# Fitting an antibody to a mixed polar and nonpolar site on DsrB

A surface that mixes charged and nonpolar groups poses a chemical problem. A binder must cover the hydrocarbon while supplying partners for any carboxylates and backbone groups it takes away from water. The site considered here, on protein DsrB from Rouxiella badensis, was such a surface, with glutamates among leucine, proline and alanine residues on strands and loops.

Target sequence: MGQIMKVNDLVTVKTDGGVRREGTVLEVETFYEGVMYLVALEDYPAGIWFFNESQSKDGTFVEPRDA

The binder was an antibody Fv, with heavy and light variable domains.

Starting design: VH: EVKLVESGPELKKPGETVKISCKASGFTDTVYWMNWVKQAPGKGLKWMGWIYSRTLKPTYADDFKGRFAFSLETSASTAYLQINNLKNEDTATYFCARLDPLRHSMEYWGQGTTLTVSS VL: DIVMTQAPATLSVTPGDRVSLSCRASQSIDSFLYWYQQKSHESPRLLLKYASTPASGIPSRFSGSGSGSDFTLTINSVEPEDVGMYYCQNLFSAPVTFGGGTKLEIK

This is the structural model for those sequences.
């Protein structure tokens, strides 16, 4: 069971090519398959949706960012 | 109380440089985009671009690539707009406006800085 | 770039009138449409966000409707202090774009 992030949390997100980008959580939607996060990025202040599957082997798309 | 206060009016000649400041007070959030908006006399609002508070990297609209530079001094809570090699068409009022991601709105605006460029 | 088109360019009204200002986007912007009032020699003031949600302190006579590409700002009963320019704004995607504005004036 992975950590569920909250609105206003600082996170990193997995993008194409595996490079992680910094972001801020704007919305959280929970499903039985996983958790959807709306994450604001530098060039997308309205946010982009990312999905953390409950049983992913490849790690998670959205992870907490240490201070 | 939160507010944005811009520097005073400027009168310049073509070829000169101007640096307009936008000082923020009362804000507690550290993630935001500071926008710059141009309004020529009698004209509408034109987005010039923004600077992102986390990376300090500016993004310019196509018409404002070149002579325009945005910067942000976080220790002074002040954003800057610099215009080099001034032209008569730069005559306008320049507004700073803060975009907050959690509100997803540009609710807070500076009072505007009037720039006049004339020979 | 998303082009924002406002109509009419000028609206001359009598206090107490109900008026409507149109804003059309060149492609869908969902509900990421914002309305601003700008009085003479002032900075813009946010009226409505997400097409219809009043900003803090906005009088109830201001309301908004629409989604996708067609939006309307309604002033239910115009007051003399409402004279000014009204702009719509796309915040769906960069570049940020404004409409050309509607001037509201009293006869």
């Amino acid at each position: 069971m992975g950590q569920i992030m909250k609105v206003n949390d600082l996170v990193t997100v997995k993008t194409d090519g595996g490079v992680r980008r910094e972001g801020t959580v704007l919305e959280v939607e929970t499903f039985y398959e996983g958790v959807m996060y709306l994450v604001a990025l530098e060039d997308y202040p309205a946010g982009i949706w990312f999905f953390n599957e409950s049983q992913s082997k490849d790690g998670t798309f959205v992870e907490p960012r240490d201070a | 109380e939160v507010k944005l206060v811009e520097s005073g009016p400027e009168l310049k000649k073509p070829g000169e440089t101007v640096k307009i400041s936008c000082k923020a007070s009362g804000f507690t959030d550290t993630v935001y985009w500071m926008n710059w908006v141009k309004q020529a006399p009698g004209k509408g609002l034109k987005w010039m671009g923004w600077i992102y508070s986390r990376t300090l990297k500016p993004t310019y609209a196509d018409d404002f690539k070149g002579r325009f530079a945005f910067s942000l001094e976080t220790s002074a809570s002040t954003a800057y707009l610099q215009i080099n090699n001034l032209k008569n068409e730069d005559t306008a009022t320049y507004f700073c406006a803060r975009l907050d991601p959690l509100r997803h709105s540009m609710e807070y605006w500076g009072q505007g800085t009037t720039l006049t460029v004339s020979s | 770039d998303i082009v924002m088109t406002q109509a009419p360019a000028t609206l001359s009204v009598t206090p107490g009138d109900r008026v409507s200002l149109s804003c059309r986007a060149s492609q869908s912007i969902d509900s990421f449409l914002y309305w601003y009032q700008q009085k003479s020699h002032e900075s813009p003031r946010l009226l409505l966000k997400y097409a219809s949600t009043p900003a803090s302190g906005i009088p109830s006579r201001f309301s908004g409707s629409g989604s996708g590409s067609d939006f309307t700002l309604t002033i239910n009963s115009v007051e003399p202090e409402d004279v000014g320019m009204y702009y719509c704004q796309n915040l769906f995607s960069a570049p940020v774009t404004f409409g050309g504005g509607t001037k509201l004036e009293i006869k």

All structures and binding changes described here were computed, not observed. Residues are numbered sequentially along each chain, not by an antibody convention. Each step was made on, and compared with, the best design so far, called the incumbent.

## Step 1: heavy Y52M + L102I

Heavy Tyr52, in CDR-H2, rested against target Glu42, while heavy Leu102, in CDR-H3, met target Asn8 and Leu26. The variant with methionine and isoleucine at these positions was predicted to have lower affinity.

No reliable binding pose emerged, and the starting design remained the incumbent. Losing the aromatic ring or moving the aliphatic branch closer to the backbone could each have spoiled the fit.

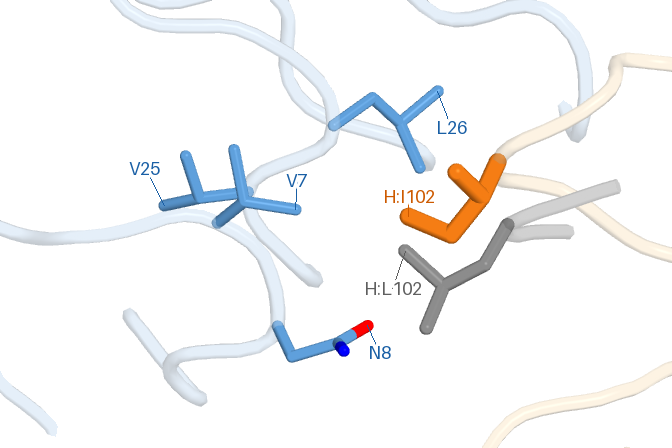
Heavy L102I near target Val7, Asn8 and Leu26, with the old side chain gray, the new one orange and target residues blue. Only one of the repeated predictions is pictured each time, with dashes for its possible hydrogen bonds; the text counts only contacts that most of the models share.

## Step 2: heavy V31D

Heavy Val31, in CDR-H1, only grazed target Leu10 and Thr24. With aspartate in its place, binding was expected to be poorer.

The variant could not be placed with confidence and was dropped. A carboxylate may have been unwelcome beside a leucine on an already acidic target.

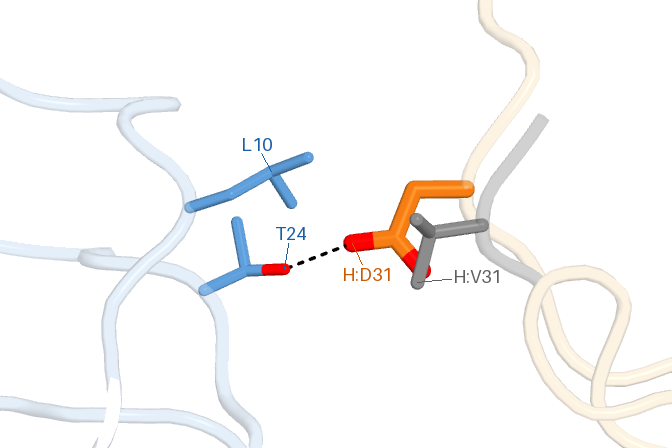
Heavy V31D beside target Leu10 and Thr24.

## Step 3: heavy L99M

Heavy Leu99, in CDR-H3, lay against target Pro45 and was replaced by methionine. Of the two designs, the variant was by far the better predicted binder, and it became the incumbent.

Met99 kept the proline contact. Elsewhere, heavy Pro101 came to rest on target Thr24, and heavy Arg54 shifted its packing from target Leu10 to Glu22. The flexible, unbranched methionine probably accommodated the proline ring in a way that let the neighboring loops settle.

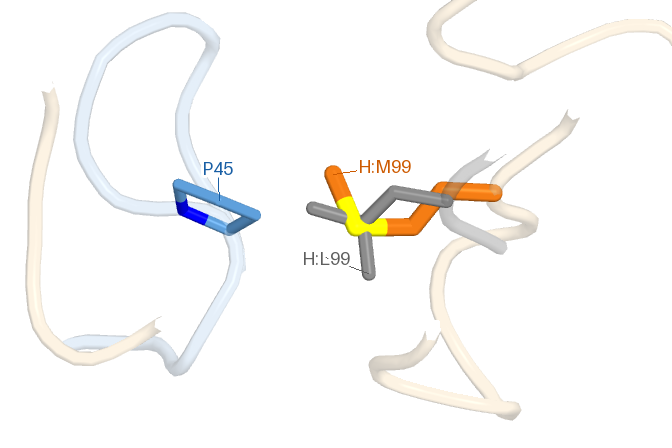
Heavy L99M beside target Pro45.

## Step 4: heavy H104Q

In the incumbent, heavy His104 of CDR-H3 leaned on target Leu26. Replacing it with glutamine left predicted binding essentially as it was.

Gln104 retained that contact and formed hydrogen bonds to the backbone of target Pro45 and Ala46. Such bonds replace bonds to water, which may explain why they brought no net benefit. His104 stayed.

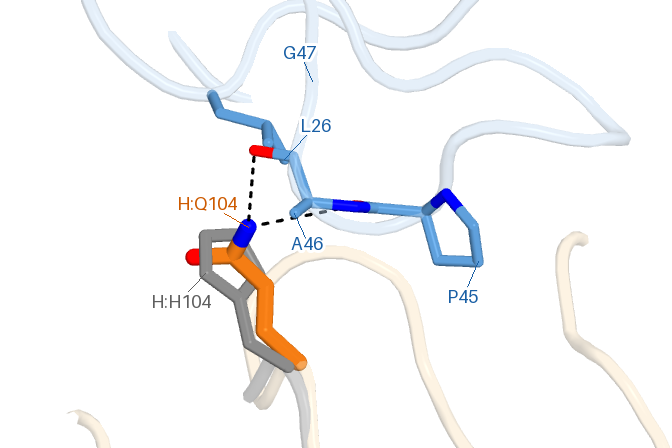
Heavy H104Q among target Leu26, Pro45, Ala46 and Gly47.

## Step 5: heavy Y52I + L102V

Heavy Tyr52 still bore on target Glu42, and heavy Leu102 now reached target Val7 as well as Asn8 and Leu26. Isoleucine at 52 with valine at 102 gave a much worse predicted binder.

The variant had no dependable pose and was rejected. Both new residues were smaller and β-branched, and either may have fallen short of its partners.

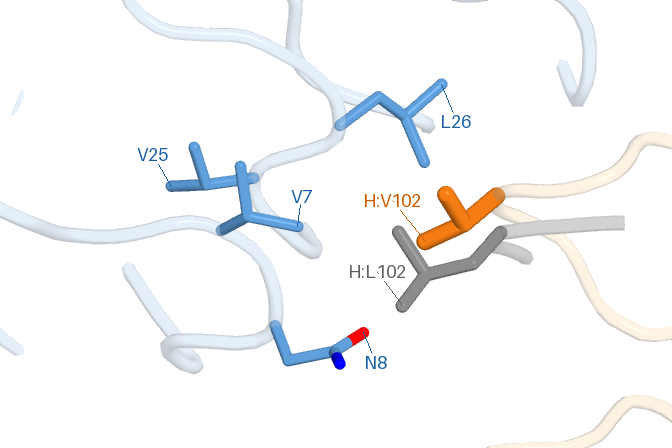
Heavy L102V near target Val7, Asn8 and Leu26.

## Step 6: heavy D29P + light F32S

Heavy Asp29, in CDR-H1, brushed target Asn8, and light Phe32, in CDR-L1, covered target Ala46. The double replacement was classed as lowering predicted affinity and was not kept.

Pro29 made no lasting contact, Ser32 scarcely reached the alanine, and heavy Thr55 stopped packing against target Glu42. Removing the phenyl ring plausibly uncovered nonpolar surface, although proline could also have strained its loop.

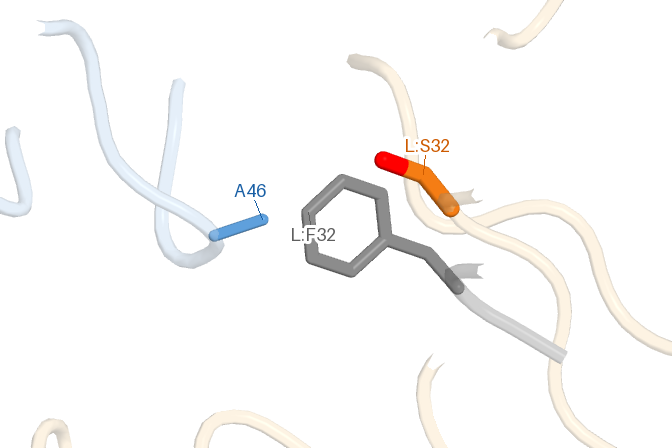
Light F32S beside target Ala46.

## Step 7: heavy L102M

Heavy Leu102, which touched target Val7, Asn8 and Leu26, was next replaced alone. With methionine there, binding was likely to be poorer, according to the prediction.

Met102 held Val7 and Leu26 but lost Asn8, suggesting that leucine's branched end filled this spot better in this design. The incumbent stood.

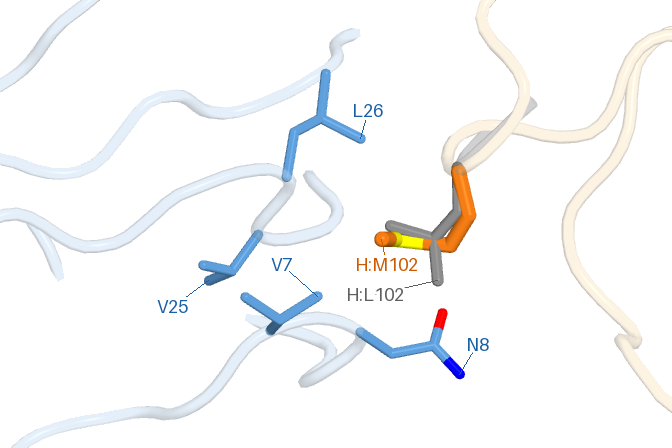
Heavy L102M near target Val7, Asn8 and Leu26.

## Step 8: heavy L102P + light A94V

Heavy Leu102, with the same partners, became proline, while light Ala94 of CDR-L3, at the fringe of target Asp43, became valine. The incumbent was the better predicted binder by a wide margin and was retained.

Pro102 hardly reached target Asn8 and Leu26, and Val94 remained peripheral. Light Leu91 gained contact with target Ala46, but heavy Arg54 lost its packing against target Glu22. The short, rigid proline was the likelier cause, though it was not tested alone.

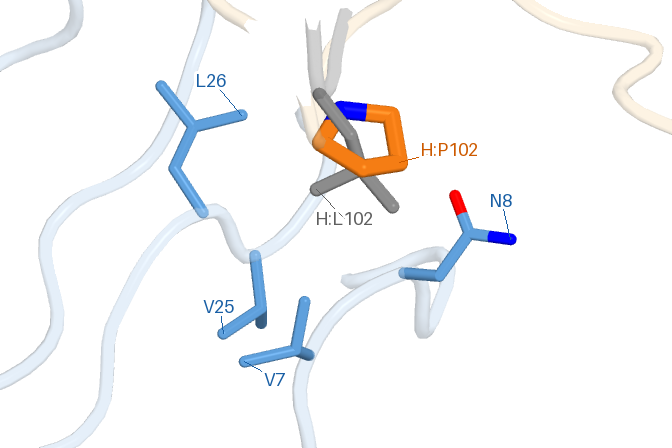
Heavy L102P near target Val7, Asn8 and Leu26.

## Step 9: heavy K57H + E107D

Heavy Lys57, in CDR-H2, only skimmed target Glu42, and heavy Glu107, in CDR-H3, had no persistent target contact. Together, histidine and aspartate improved predicted binding, and both were carried forward.

His57 remained marginal to Glu42, and Asp107 stayed clear of the target. The contacts did not explain the gain, and neither replacement could be credited separately.

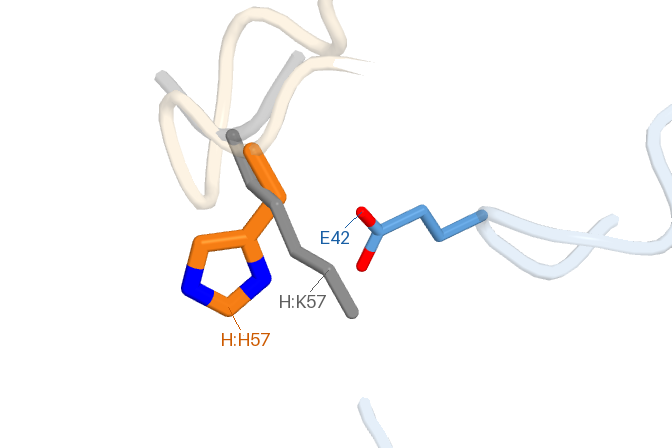
Heavy K57H near target Glu42.

## Step 10: heavy Y52N + R54Y

Heavy Tyr52 adjoined target Glu42. Its CDR-H2 neighbor Arg54 packed against target Glu22 and formed a salt bridge with it, while lying close to the like charge of target Arg65. Asparagine and tyrosine in their places made a far weaker predicted binder.

No trustworthy pose was found, and the pair was discarded. Removing both a broad packing surface and a charge pair may have left this loop without an anchor.

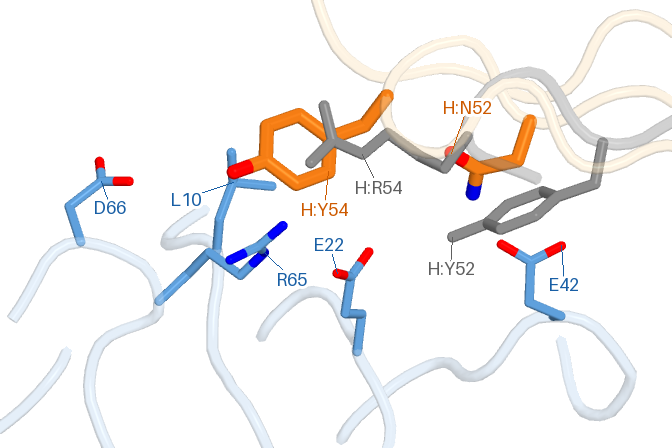
Heavy R54Y + Y52N near target Leu10, Glu22, Glu42 and Arg65.

## Step 11: heavy R54L

Heavy Arg54, lying between the attraction of target Glu22 and the repulsion of target Arg65, was changed to leucine. This variant was predicted to lower affinity.

Leu54 made nonpolar contact with target Leu10, Glu22 and Gly23 but could form no salt bridge. The charge pair was apparently worth more than the added packing and relief from repulsion, so arginine stayed.

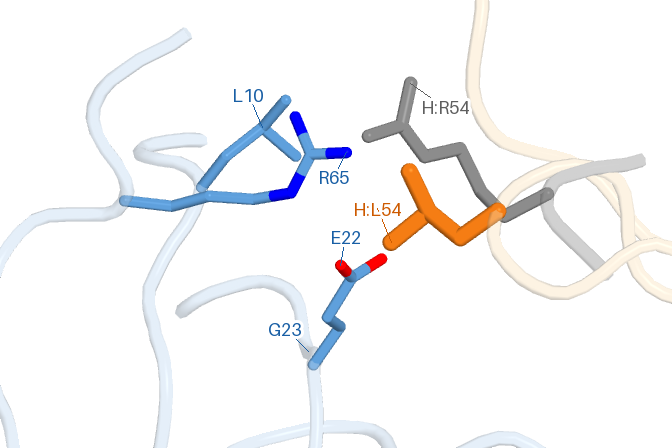
Heavy R54L among target Leu10, Glu22, Gly23 and Arg65.

## Step 12: heavy P101V

Heavy Pro101, in CDR-H3, sat against target Thr24. With valine substituted, binding was expected to be better, and the variant became the incumbent.

Val101 kept the threonine contact, while heavy Arg54 lost its packing against target Glu22 and heavy Leu102 drew away from target Val7 and Leu26. These contacts did not account for the improvement. Releasing proline's backbone constraint may have eased the loop.

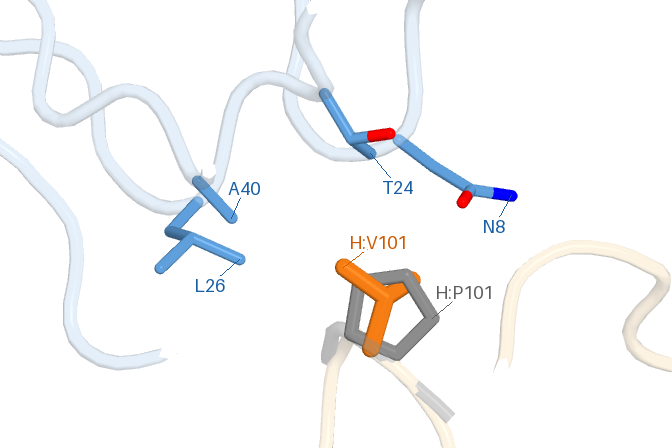
Heavy P101V near target Asn8, Thr24, Leu26 and Ala40.

## Step 13: heavy W33Y

Heavy Trp33, in CDR-H1, lay across target Glu42 and Pro45 and hydrogen-bonded to the Glu42 backbone. Between the incumbent and the tyrosine variant, the prediction favored the incumbent, which was kept.

Tyr33 preserved those contacts and added a hydrogen bond to the backbone of target Leu41, but heavy His104 lost the bond it had by then formed to the backbone of target Ala46. The larger indole probably seated this target loop better.

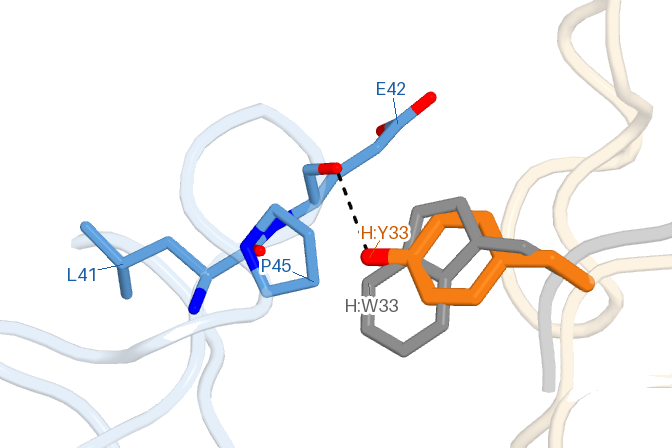
Heavy W33Y beside target Leu41, Glu42 and Pro45.

## Step 14: heavy L102M

Heavy Leu102, now resting only on target Asn8, was again replaced by methionine. This left predicted binding about where it was, and leucine was retained.

Met102 reached target Val7, Asn8 and Leu26, while heavy His104 lost its bond to the target Ala46 backbone, so gain and loss may have canceled. Unlike in step 7, methionine kept hold of Asn8, a sign that its effect depended on the surrounding loop.

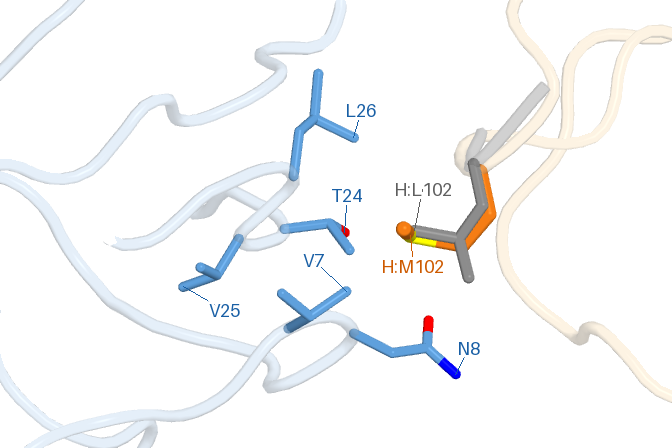
Heavy L102M near target Val7, Asn8, Thr24 and Leu26.

## Step 15: heavy D29S

Heavy Asp29 no longer made any sustained contact with the target. Serine in its place gave no appreciable change in predicted binding.

Ser29 was equally detached, although heavy Leu102 regained target Val7. The position seemed too remote for its charge to matter, and the incumbent stood.

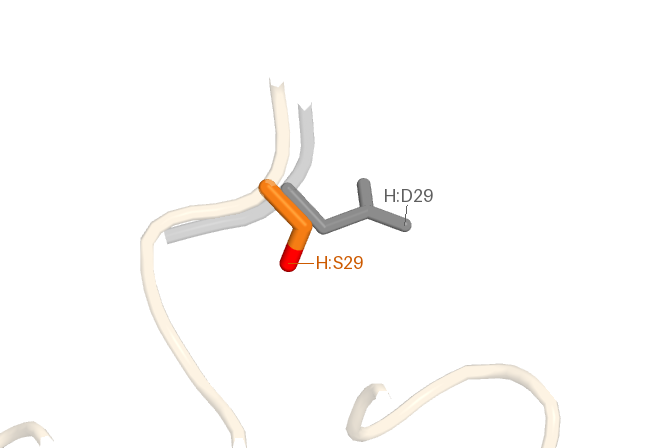
Heavy D29S, with no target residue close enough to be drawn.

## The resulting design

The best design was that of step 12, carrying heavy K57H + L99M + P101V + E107D and an unchanged light chain. It was predicted to bind far better than the start, with a confidently modelled interface.

Final design: VH: EVKLVESGPELKKPGETVKISCKASGFTDTVYWMNWVKQAPGKGLKWMGWIYSRTLHPTYADDFKGRFAFSLETSASTAYLQINNLKNEDTATYFCARMDVLRHSMDYWGQGTTLTVSS VL: DIVMTQAPATLSVTPGDRVSLSCRASQSIDSFLYWYQQKSHESPRLLLKYASTPASGIPSRFSGSGSGSDFTLTINSVEPEDVGMYYCQNLFSAPVTFGGGTKLEIK

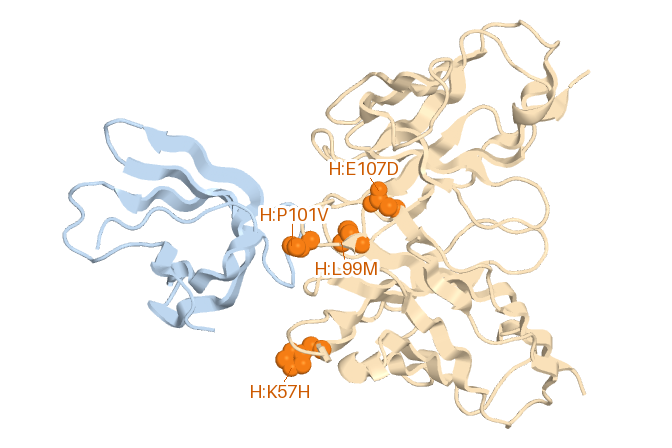
The whole final complex, with the target pale blue, the binder pale orange and side chains that differ from the start as orange spheres.

## What the target wanted from a binder

The predictions favored aromatic cover for the target loop bearing Glu42, Pro45 and Ala46. Heavy Trp33, Trp50 and Tyr52 and light Phe32 supplied it, although only Trp33 was tested alone. Flexible, nonpolar methionine at heavy 99, against Pro45, gave the largest predicted gain. Heavy Thr55 hydrogen-bonded to Glu42, and heavy 104 accepted either histidine or glutamine as a polar partner for the loop's backbone.

Along the target strands, the predictions favored arginine at heavy 54 for Glu22, valine at heavy 101 for Thr24 and leucine at heavy 102 for Asn8, where methionine was at best equal. Heavy His57 and Asp107 were favored as a pair, for no evident reason.

They disfavored aspartate at heavy 31, a smaller ring at heavy 33 and loss of the charge at heavy 54. Combinations that removed heavy Tyr52 or light Phe32, or put a β-branched residue or proline at heavy 102, also fared worse. Added contacts alone were a poor guide to better predicted binding.